# Designing a nanobody against a DUF2203 family protein

The target is a DUF2203 family protein from a Chloroflexota bacterium.

Target sequence: MPAVDDPSEKLFDKAGADTLLPRLRTLIRSLQEVAASGPAFEGRERLAHAGRSNGSPDAAASVFRAAAEIQAVLEKIAGTGAILRDLATGLCDFPAVREGRPVYLCWRLGEDEVGWWHPRDTGVAGREPL

Starting nanobody, numbered sequentially along its chain: QVQLQESGGGLVQPGGSLRLSCAASGSLFFASIVGWYRQVPGKERELVATISIDGSTNFADSARGRFTISRGNAKNTVYLQMNNLKPEDTAVYYCWSKIPGLPGYETWGQGTQVTVSS

Folding the sequences together gives this model.
Amino acid sequence: MPAVDDPSEKLFDKAGADTLLPRLRTLIRSLQEVAASGPAFEGRERLAHAGRSNGSPDAAASVFRAAAEIQAVLEKIAGTGAILRDLATGLCDFPAVREGRPVYLCWRLGEDEVGWWHPRDTGVAGREPL
Amino acid sequence: QVQLQESGGGLVQPGGSLRLSCAASGSLFFASIVGWYRQVPGKERELVATISIDGSTNFADSARGRFTISRGNAKNTVYLQMNNLKPEDTAVYYCWSKIPGLPGYETWGQGTQVTVSS
């Protein structure tokens, strides 16, 4: 029998997901900070208005740095196997199997541990205690 | 979360031009890939053009050379300039946006009709 359908999706149990929380907290909070403090709208606005000009190097660099930083952090989160659902709350899902069925373990910023799960079709609103 | 609203559609003669605008709300627009899809009734939506966060653009073959896409200003806006329009460009045009790695941040507008009379 082949390895149980070893697709690209990493499966977690509670213990495995809990080991990621210190890193996820750091990554998500840094992402929230870049999103809140980015000069992005003004920088993109000036760049777009400049059109065919040489542009403003400081504004363009600021936008690219903020956007690149967002993408770098999102890639690191994706690399853990966790799925960030909502930036504001830090809601994360972890692919898992429960009683032979695919589910998500569920956690968000402010929770000390991964203590919840939900079916893959209901989201956080349907989550139940582990 | 991002909400998208299109404008600029209408009726135009073959060979004419239209400029579509898409206004986005939300703080993360600068980190989005944004673009335009179109749909003819009874067919699936098809990509027209995208513009990435670094300004790189991508076009469907049917649009290349005739359409341009740009983004910017303080209003979080993306534009599609459509030149040399043809009857086969008749469709509902939808603004679209996503942030890779944030699945809940893929968003569609409600669409604007473009009609090219033959």
């Amino acid at each position: 029998m082949p390895a149980v359908d070893d697709p690209s999706e990493k499966l977690f149990d509670k213990a495995g997901a809990d080991t990621l929380l210190p890193r996820l907290r750091t990554l998500i909070r840094s992402l929230q900070e870049v999103a809140a403090s980015g000069p992005a709208f003004e920088g993109r606005e000036r760049l777009a208005h400049a059109g065919r000009s040489n542009g403003s190097p400081d504004a363009a660099a600021s936008v690219f740095r903020a956007a690149a930083e967002i993408q770098a952090v999102l890639e690191k989160i994706a690399g853990t196997g966790a799925i960030l659902r909502d930036l504001a709350t830090g809601l994360c899902d972890f692919p898992a199997v429960r009683e032979g069925r695919p589910v998500y373990l569920c956690w968000r910023l402010g929770e000390d541990e991964v203590g919840w799960w939900h079916p893959r079709d209901t989201g956080v609103a349907g989550r139940e205690p582990l | 979360q991002v909400q998208l609203q299109e404008s600029g559609g209408g009726l135009v003669q073959p060979g004419g031009s239209l400029r579509l605008s898409c206004a986005a709300s939300g703080s993360l627009f600068f980190a989005s890939i944004v673009g335009w899809y179109r749909q003819v009734p009874g067919k699936e939506r098809e990509l027209v053009a995208t513009i990435s966060i670094d300004g790189s653009t991508n076009f469907a073959d049917s649009a290349r050379g005739r359409f341009t896409i740009s983004r910017g200003n303080a209003k979080n806006t993306v534009y599609l300039q459509m030149n040399n329009l043809k009857p086969e460009d008749t469709a509902v045009y939808y603004c679209w946006s996503k942030i890779p790695g944030l699945p809940g941040y893929e968003t569609w507008g409600q669409g604007t009709q473009v009609t090219v009379s033959s």

All structures and outcomes here are computed predictions about the interface, not measurements.

## The loop contacts and their neighbours

In CDR3, the binder's Y105 hydrogen-bonds to the backbone of target L87. What follows from Y to L at position 105?

The variant is expected to be a much weaker binder than the starting design, which remains the baseline. It has no reliable modelled position on the target, so its contacts are unknown. Leucine lacks tyrosine's hydroxyl, making the loss of that hydrogen bond a plausible cause.

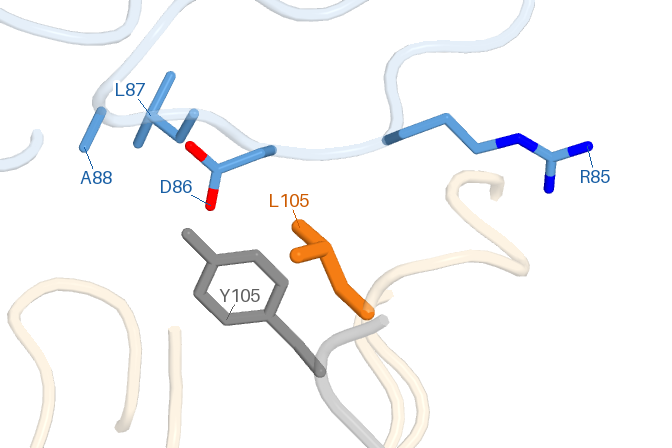
Y to L at position 105, with the old side chain gray, the new one orange, and target R85, D86, L87 and A88 blue. Dashes in these pictures mark polar contacts in a single prediction; only those that persist from model to model count as bonds in the text.

The binder's F30, in CDR1, rests on target A66, A67 and I70, while its D54, in CDR2, grazes target F64. How do F to Y at position 30 and D to E at position 54 fare together?

They underperform badly in silico and leave the binding geometry uncertain. A hydroxyl may be poorly accommodated on that nonpolar stretch of helix, but the longer acid could also contribute.

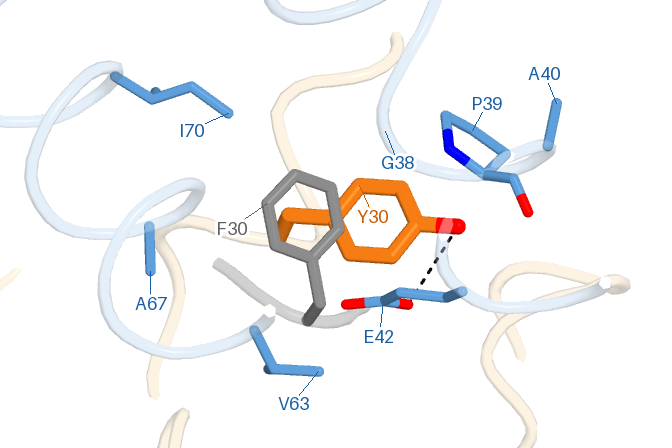
F to Y at position 30, near target P39, V63, A67 and I70.

The binder's G26, in CDR1, makes no consistent contact with the target. What does G to V at position 26 do?

A far weaker binder is expected, with no dependable placement. Direct contacts do not explain this. Glycine permits backbone angles that valine resists, so the loop may need that freedom to present its other residues.

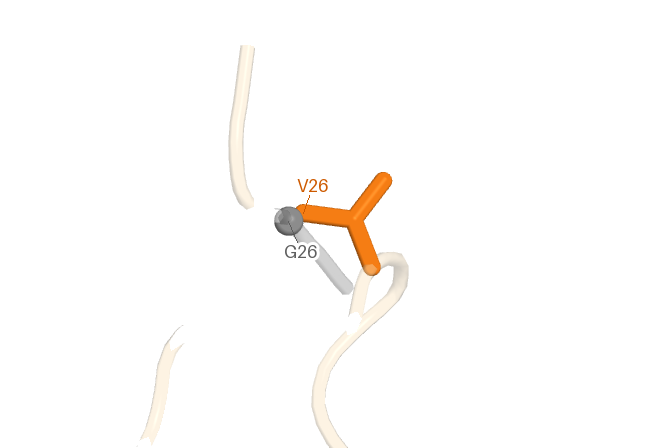
G to V at position 26, overlaid on the baseline pose, with no target residue near enough to draw.

In CDR2, the binder's S52 also lacks a regular partner on the target. What comes of S to F at position 52?

This edit underperforms the baseline in silico, and the complex is poorly defined. No lost contact accounts for it, although a large ring replacing a small polar group might disturb the loop.

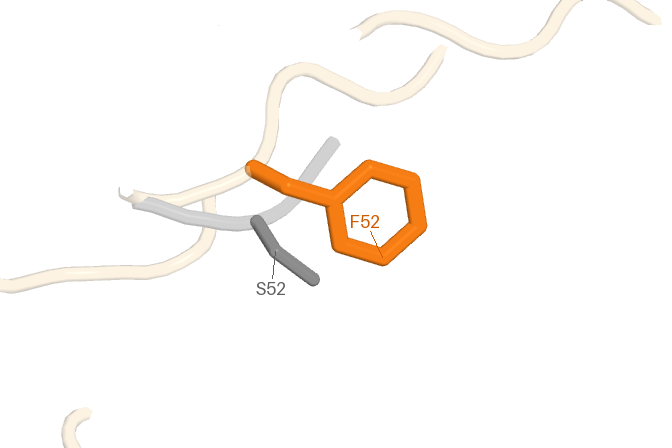
S to F at position 52, with no target residue within drawing range.

The binder's I53, also in CDR2, lies against target A67. What if I to F at position 53 accompanies G to R at position 26, where the glycine has no lasting contact?

The pair is expected to bind much more weakly, and no trustworthy arrangement emerges. Both replacements of G26 now coincide with large setbacks, which fits a need for glycine and leaves the effect of F53 open.

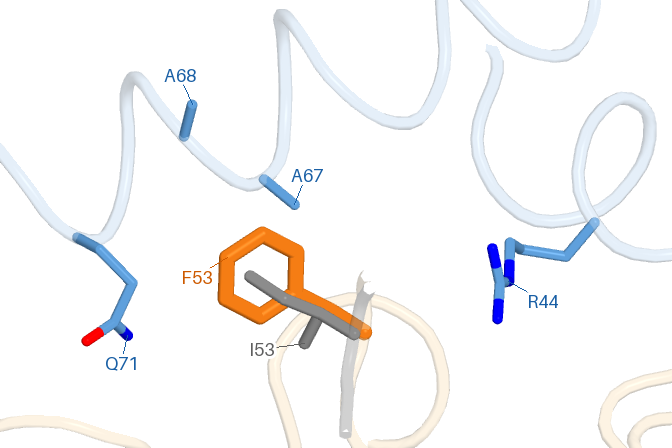
I to F at position 53, overlaid on the baseline pose beside target A67, A68 and Q71.

## CDR1 and the target's helices

The binder's L28 meets target A35, and its F30 covers target A66, A67 and I70. What is the effect of L to Q at position 28 with F to Q at position 30?

In silico, the design underperforms by a wide margin and finds no clear docking position. Glutamine's amide needs hydrogen-bond partners when removed from water, and alanine and isoleucine side chains offer none. That mismatch could apply at either position.

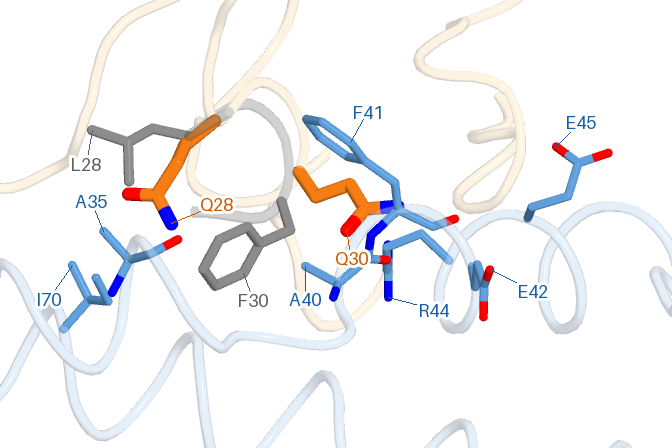
L to Q at position 28 and F to Q at position 30, overlaid on the baseline pose near target A35, F41 and I70.

Besides F30 on target A66, A67 and I70, the binder has D54 brushing target F64 and, in CDR3, L102 against target L74 and L84. How does it respond to F to I at position 30, D to V at position 54 and L to F at position 102?

It is expected to be a much weaker binder, and its new contacts cannot be assigned. All the replacements are hydrophobic, so nonpolar character alone seems insufficient, but this round cannot separate their effects.

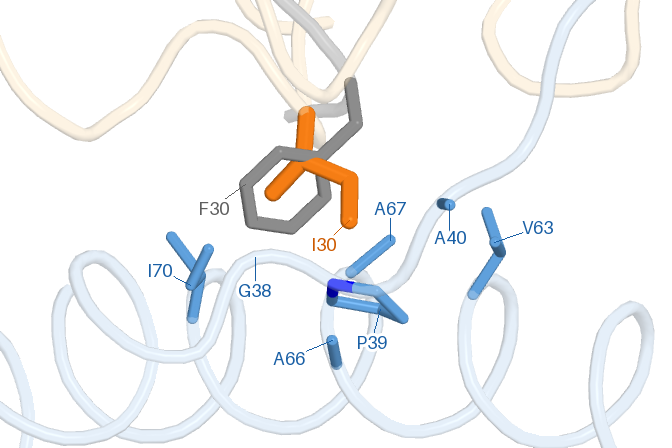
F to I at position 30, with target P39, V63, A66, A67 and I70.

What about F to I at position 30 alone, replacing only the ring that sits on target A66, A67 and I70?

The single edit underperforms heavily in silico, again without a settled pose. It is therefore enough by itself to produce a setback like the previous one. Isoleucine is smaller and branches close to the backbone, so it probably cannot cover the shallow, alanine-rich surface as a flat ring does.

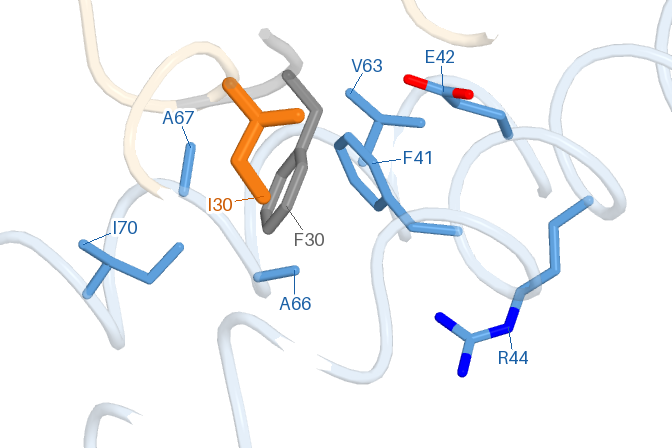
F to I at position 30, with target F41, V63, A66, A67 and I70.

Take the same ring along with the binder's L28, which touches target A35. Where do L to I at position 28 and F to V at position 30 lead?

Much weaker binding is predicted, with the nanobody's orientation unresolved. Valine plausibly shares isoleucine's shortcomings at position 30, while the edit at 28 cannot be judged separately. The starting design is still the baseline.

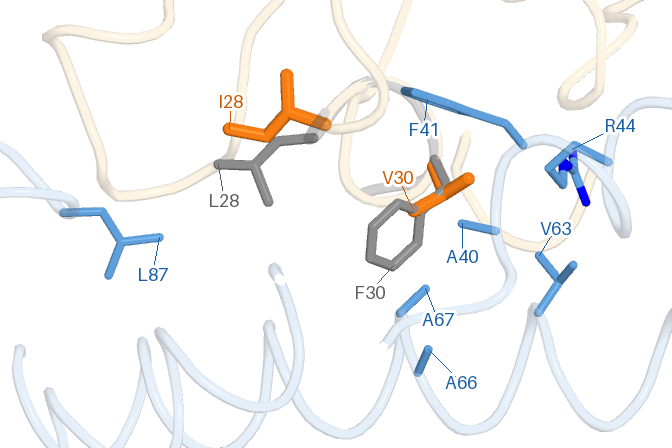
L to I at position 28 and F to V at position 30, overlaid on the baseline pose near target F41, A66, A67 and L87.

## Around target F41 and the segment from L84 to L87

The binder's S27, in CDR1, has no stable target contact, and its G104, in CDR3, only skims target R85. What happens with S to R at position 27 and G to D at position 104?

This design outperforms the starting one in silico and becomes the baseline. R27 lies against target F41, D104 forms a salt bridge with target R85, and the binder's L28 gains a contact with target L87. Pairing opposite charges probably helps, as may laying arginine's long side chain on an aromatic ring. Neither edit can be credited alone.

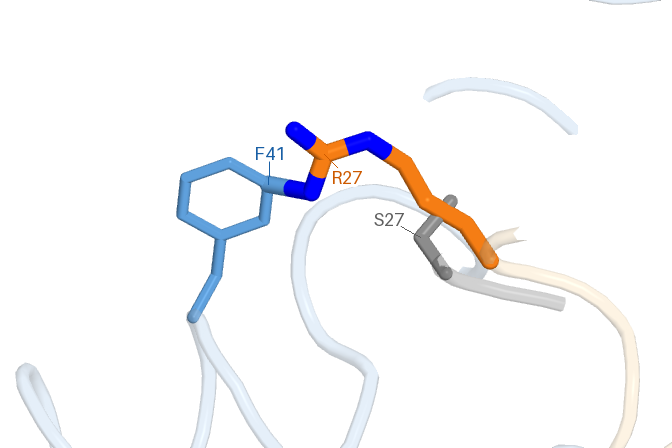
S to R at position 27, beside target F41.

The binder's R27 now meets target F41, and its L28 touches target A35 and L87. How do R to T at position 27 and L to V at position 28 compare?

The result is expected to be a far weaker binder than the new baseline, and its fit cannot be modelled reliably. Both side chains become shorter and branch nearer the backbone, so they may fail to reach their partners or may reshape CDR1.

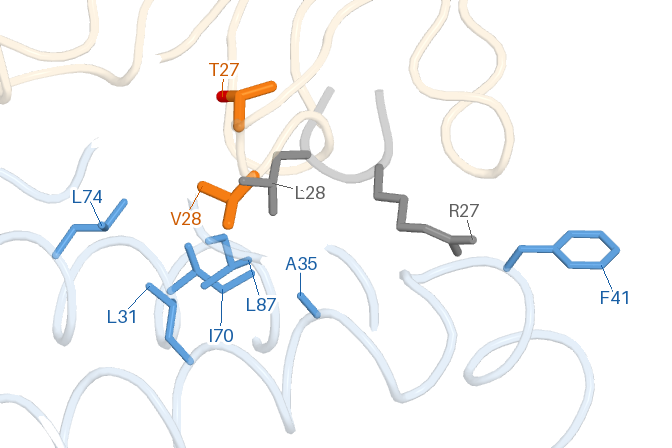
R to T at position 27 and L to V at position 28, near target A35, F41, I70 and L87.

In this baseline, the binder's L102 sits on target L74 and L84. Its Y105 leans on target D86 and hydrogen-bonds to both that residue and the backbone of target L87. What results from L to Y at position 102 with Y to N at position 105?

The combination greatly underperforms in silico, yielding no credible pose. Asparagine can form hydrogen bonds but may be too short to reproduce those of Y105. The share due to position 102 is unknown.

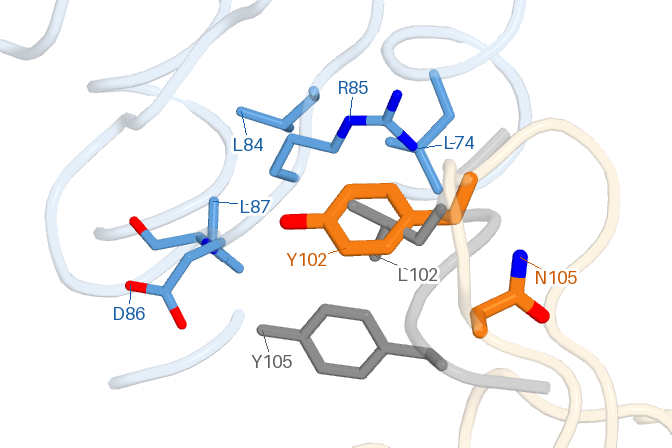
L to Y at position 102 and Y to N at position 105, overlaid on the baseline pose by target L74, L84, D86 and L87.

The binder's I53 lightly touches target F64, A67 and Q71, its D54 rests on target F64, and its Y105 bonds to target D86 and L87. What do I to R at position 53, D to N at position 54 and Y to W at position 105 bring?

They are expected to make a much weaker binder, whose contacts remain undetermined. Losing the tyrosine hydroxyl, placing a positive charge by a largely nonpolar patch and neutralising D54 are all possible causes.

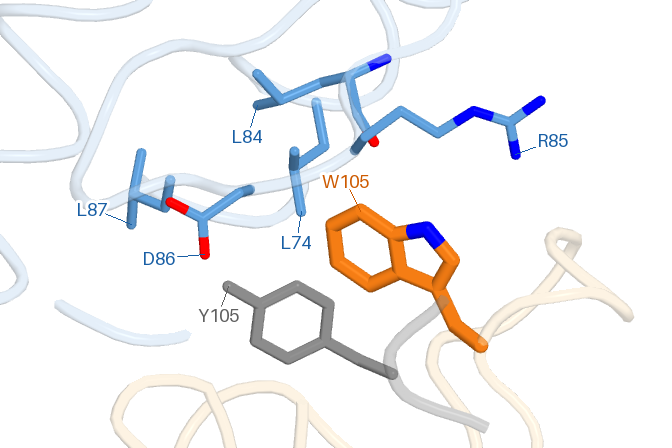
Y to W at position 105, overlaid on the baseline pose by target L84, R85, D86 and L87.

The binder's R27 contacts target F41, its L28 contacts target A35 and L87, and its P100, in CDR3, just reaches target Q71 and L74. How does a round of R to S at position 27, L to F at position 28 and P to A at position 100 turn out?

It underperforms sharply in silico, with no well-defined complex, so the baseline stands. Serine may forfeit the F41 contact, phenylalanine may crowd leucine's space, or alanine may loosen CDR3.

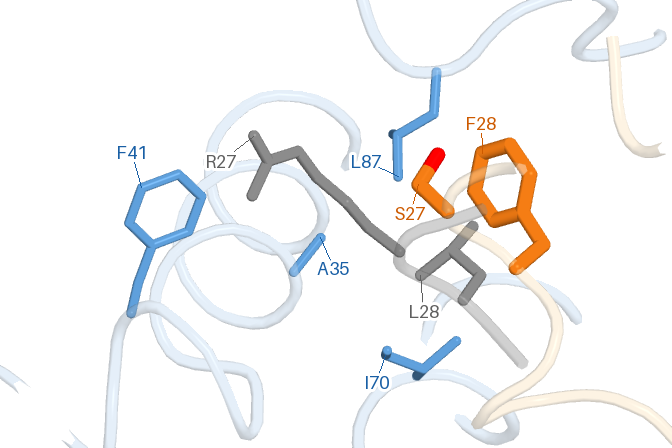
R to S at position 27 and L to F at position 28, overlaid on the baseline pose near target A35, F41, I70 and L87.

## CDR2 and CDR3 along target F64 to A78

The binder's G101 makes only glancing contact with target L74 and L84. What does G to N at position 101 do?

The variant is expected to be a stronger binder and becomes the baseline, keeping R27 and D104. N101 settles against target L74 and A78. This lone edit earns the credit, probably by filling space that glycine leaves empty, since no new hydrogen bond to the target appears.

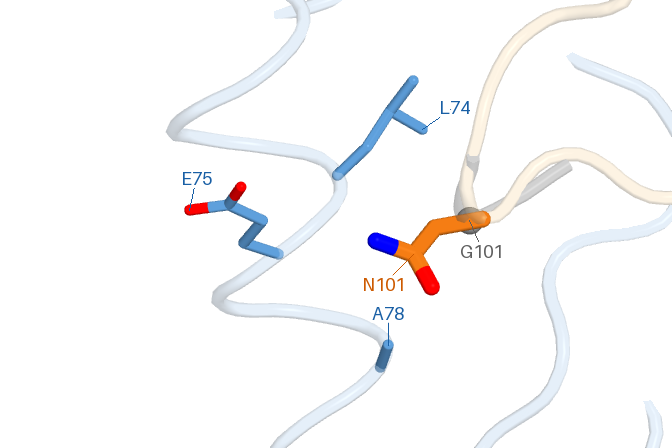
G to N at position 101, beside target L74, E75 and A78.

Next door, the binder's L102 still lies on target L74 and L84. How does L to Y at position 102 fare by itself?

It underperforms the baseline severely in silico, lacks a convincing placement and is not kept. With the surrounding residues as they are, the larger ring and its hydroxyl may have no suitable way to sit.

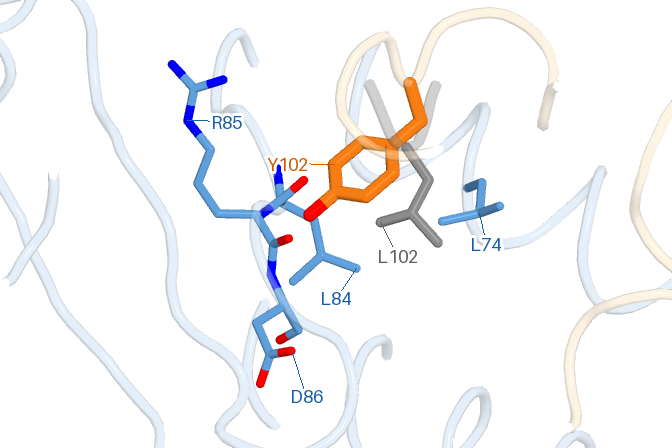
L to Y at position 102, overlaid on the baseline pose by target L74, L84, R85 and D86.

The binder's I53 now rests on target A67 and Q71, its P100 grazes target Q71 and L74, and its L102 meets target L74 and L84. What follows from I to W at position 53, P to K at position 100 and L to Y at position 102?

Together they outperform the baseline in silico, and all are carried forward. W53 spreads across target F64, A67, A68 and Q71, while K100 still only grazes target Q71 and L74. Y102 keeps leucine's partners, adds target D86 and L87, and hydrogen-bonds to the L87 backbone, a bond that the binder's Y105 loses.

Because Y102 alone is a large setback, its effect evidently depends on one or both companion edits. Removing proline may let CDR3 seat the ring, or tryptophan's broad face may steady the complex.

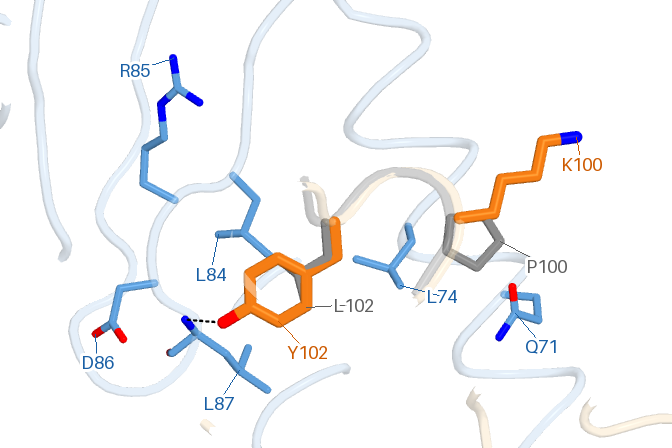
P to K at position 100 and L to Y at position 102, with target Q71, L74, L84, D86 and L87.

## The whole interface

That design is the best overall, and it is expected to be a far stronger binder than the starting nanobody.

Final sequence: QVQLQESGGGLVQPGGSLRLSCAASGRLFFASIVGWYRQVPGKERELVATISWDGSTNFADSARGRFTISRGNAKNTVYLQMNNLKPEDTAVYYCWSKIKNYPDYETWGQGTQVTVSS

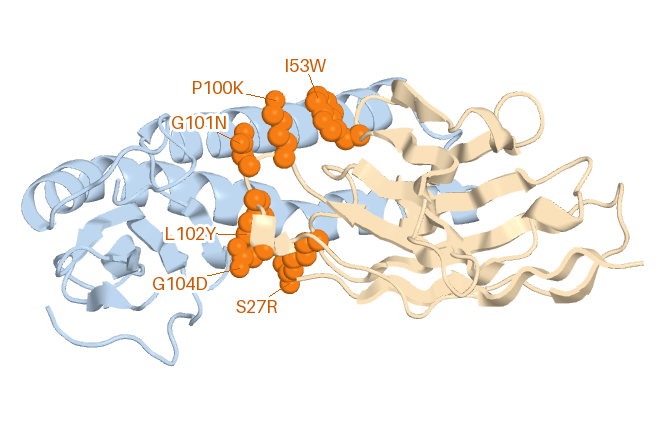
The final complex, with the target pale blue, the binder pale orange and side chains that differ from the start as orange spheres.

The predictions favor broad aromatic coverage of the target helix from V63 to Q71. On the binder, that means phenylalanine at 30 and, with less direct evidence, tryptophan at 53. Nearby, binder A31 touches target A67 and I70 and hydrogen-bonds through its backbone to Q71, while binder D54 rests on target F64.

In CDR3, they favor asparagine at 101 against target L74 and A78, an acid at 104 facing target R85, and a side chain at 102 covering target L74 and L84. Every baseline also offers a tyrosine hydrogen bond to the target's L87 backbone, from either 105 or 102.

Elsewhere in the final model, binder L28 meets target A35, binder R27 now lies on target P39, and the binder's framework residue A74 makes a backbone hydrogen bond to target E45.

The predictions argue against valine at binder position 26, isoleucine at 30, phenylalanine at 52, and removing Y105 while it supplies the bond to L87. Combinations that replace L28 or F30 also fare poorly. Tyrosine at 102 is favored only in the design that also carries W53 and K100, so those edits are best kept together.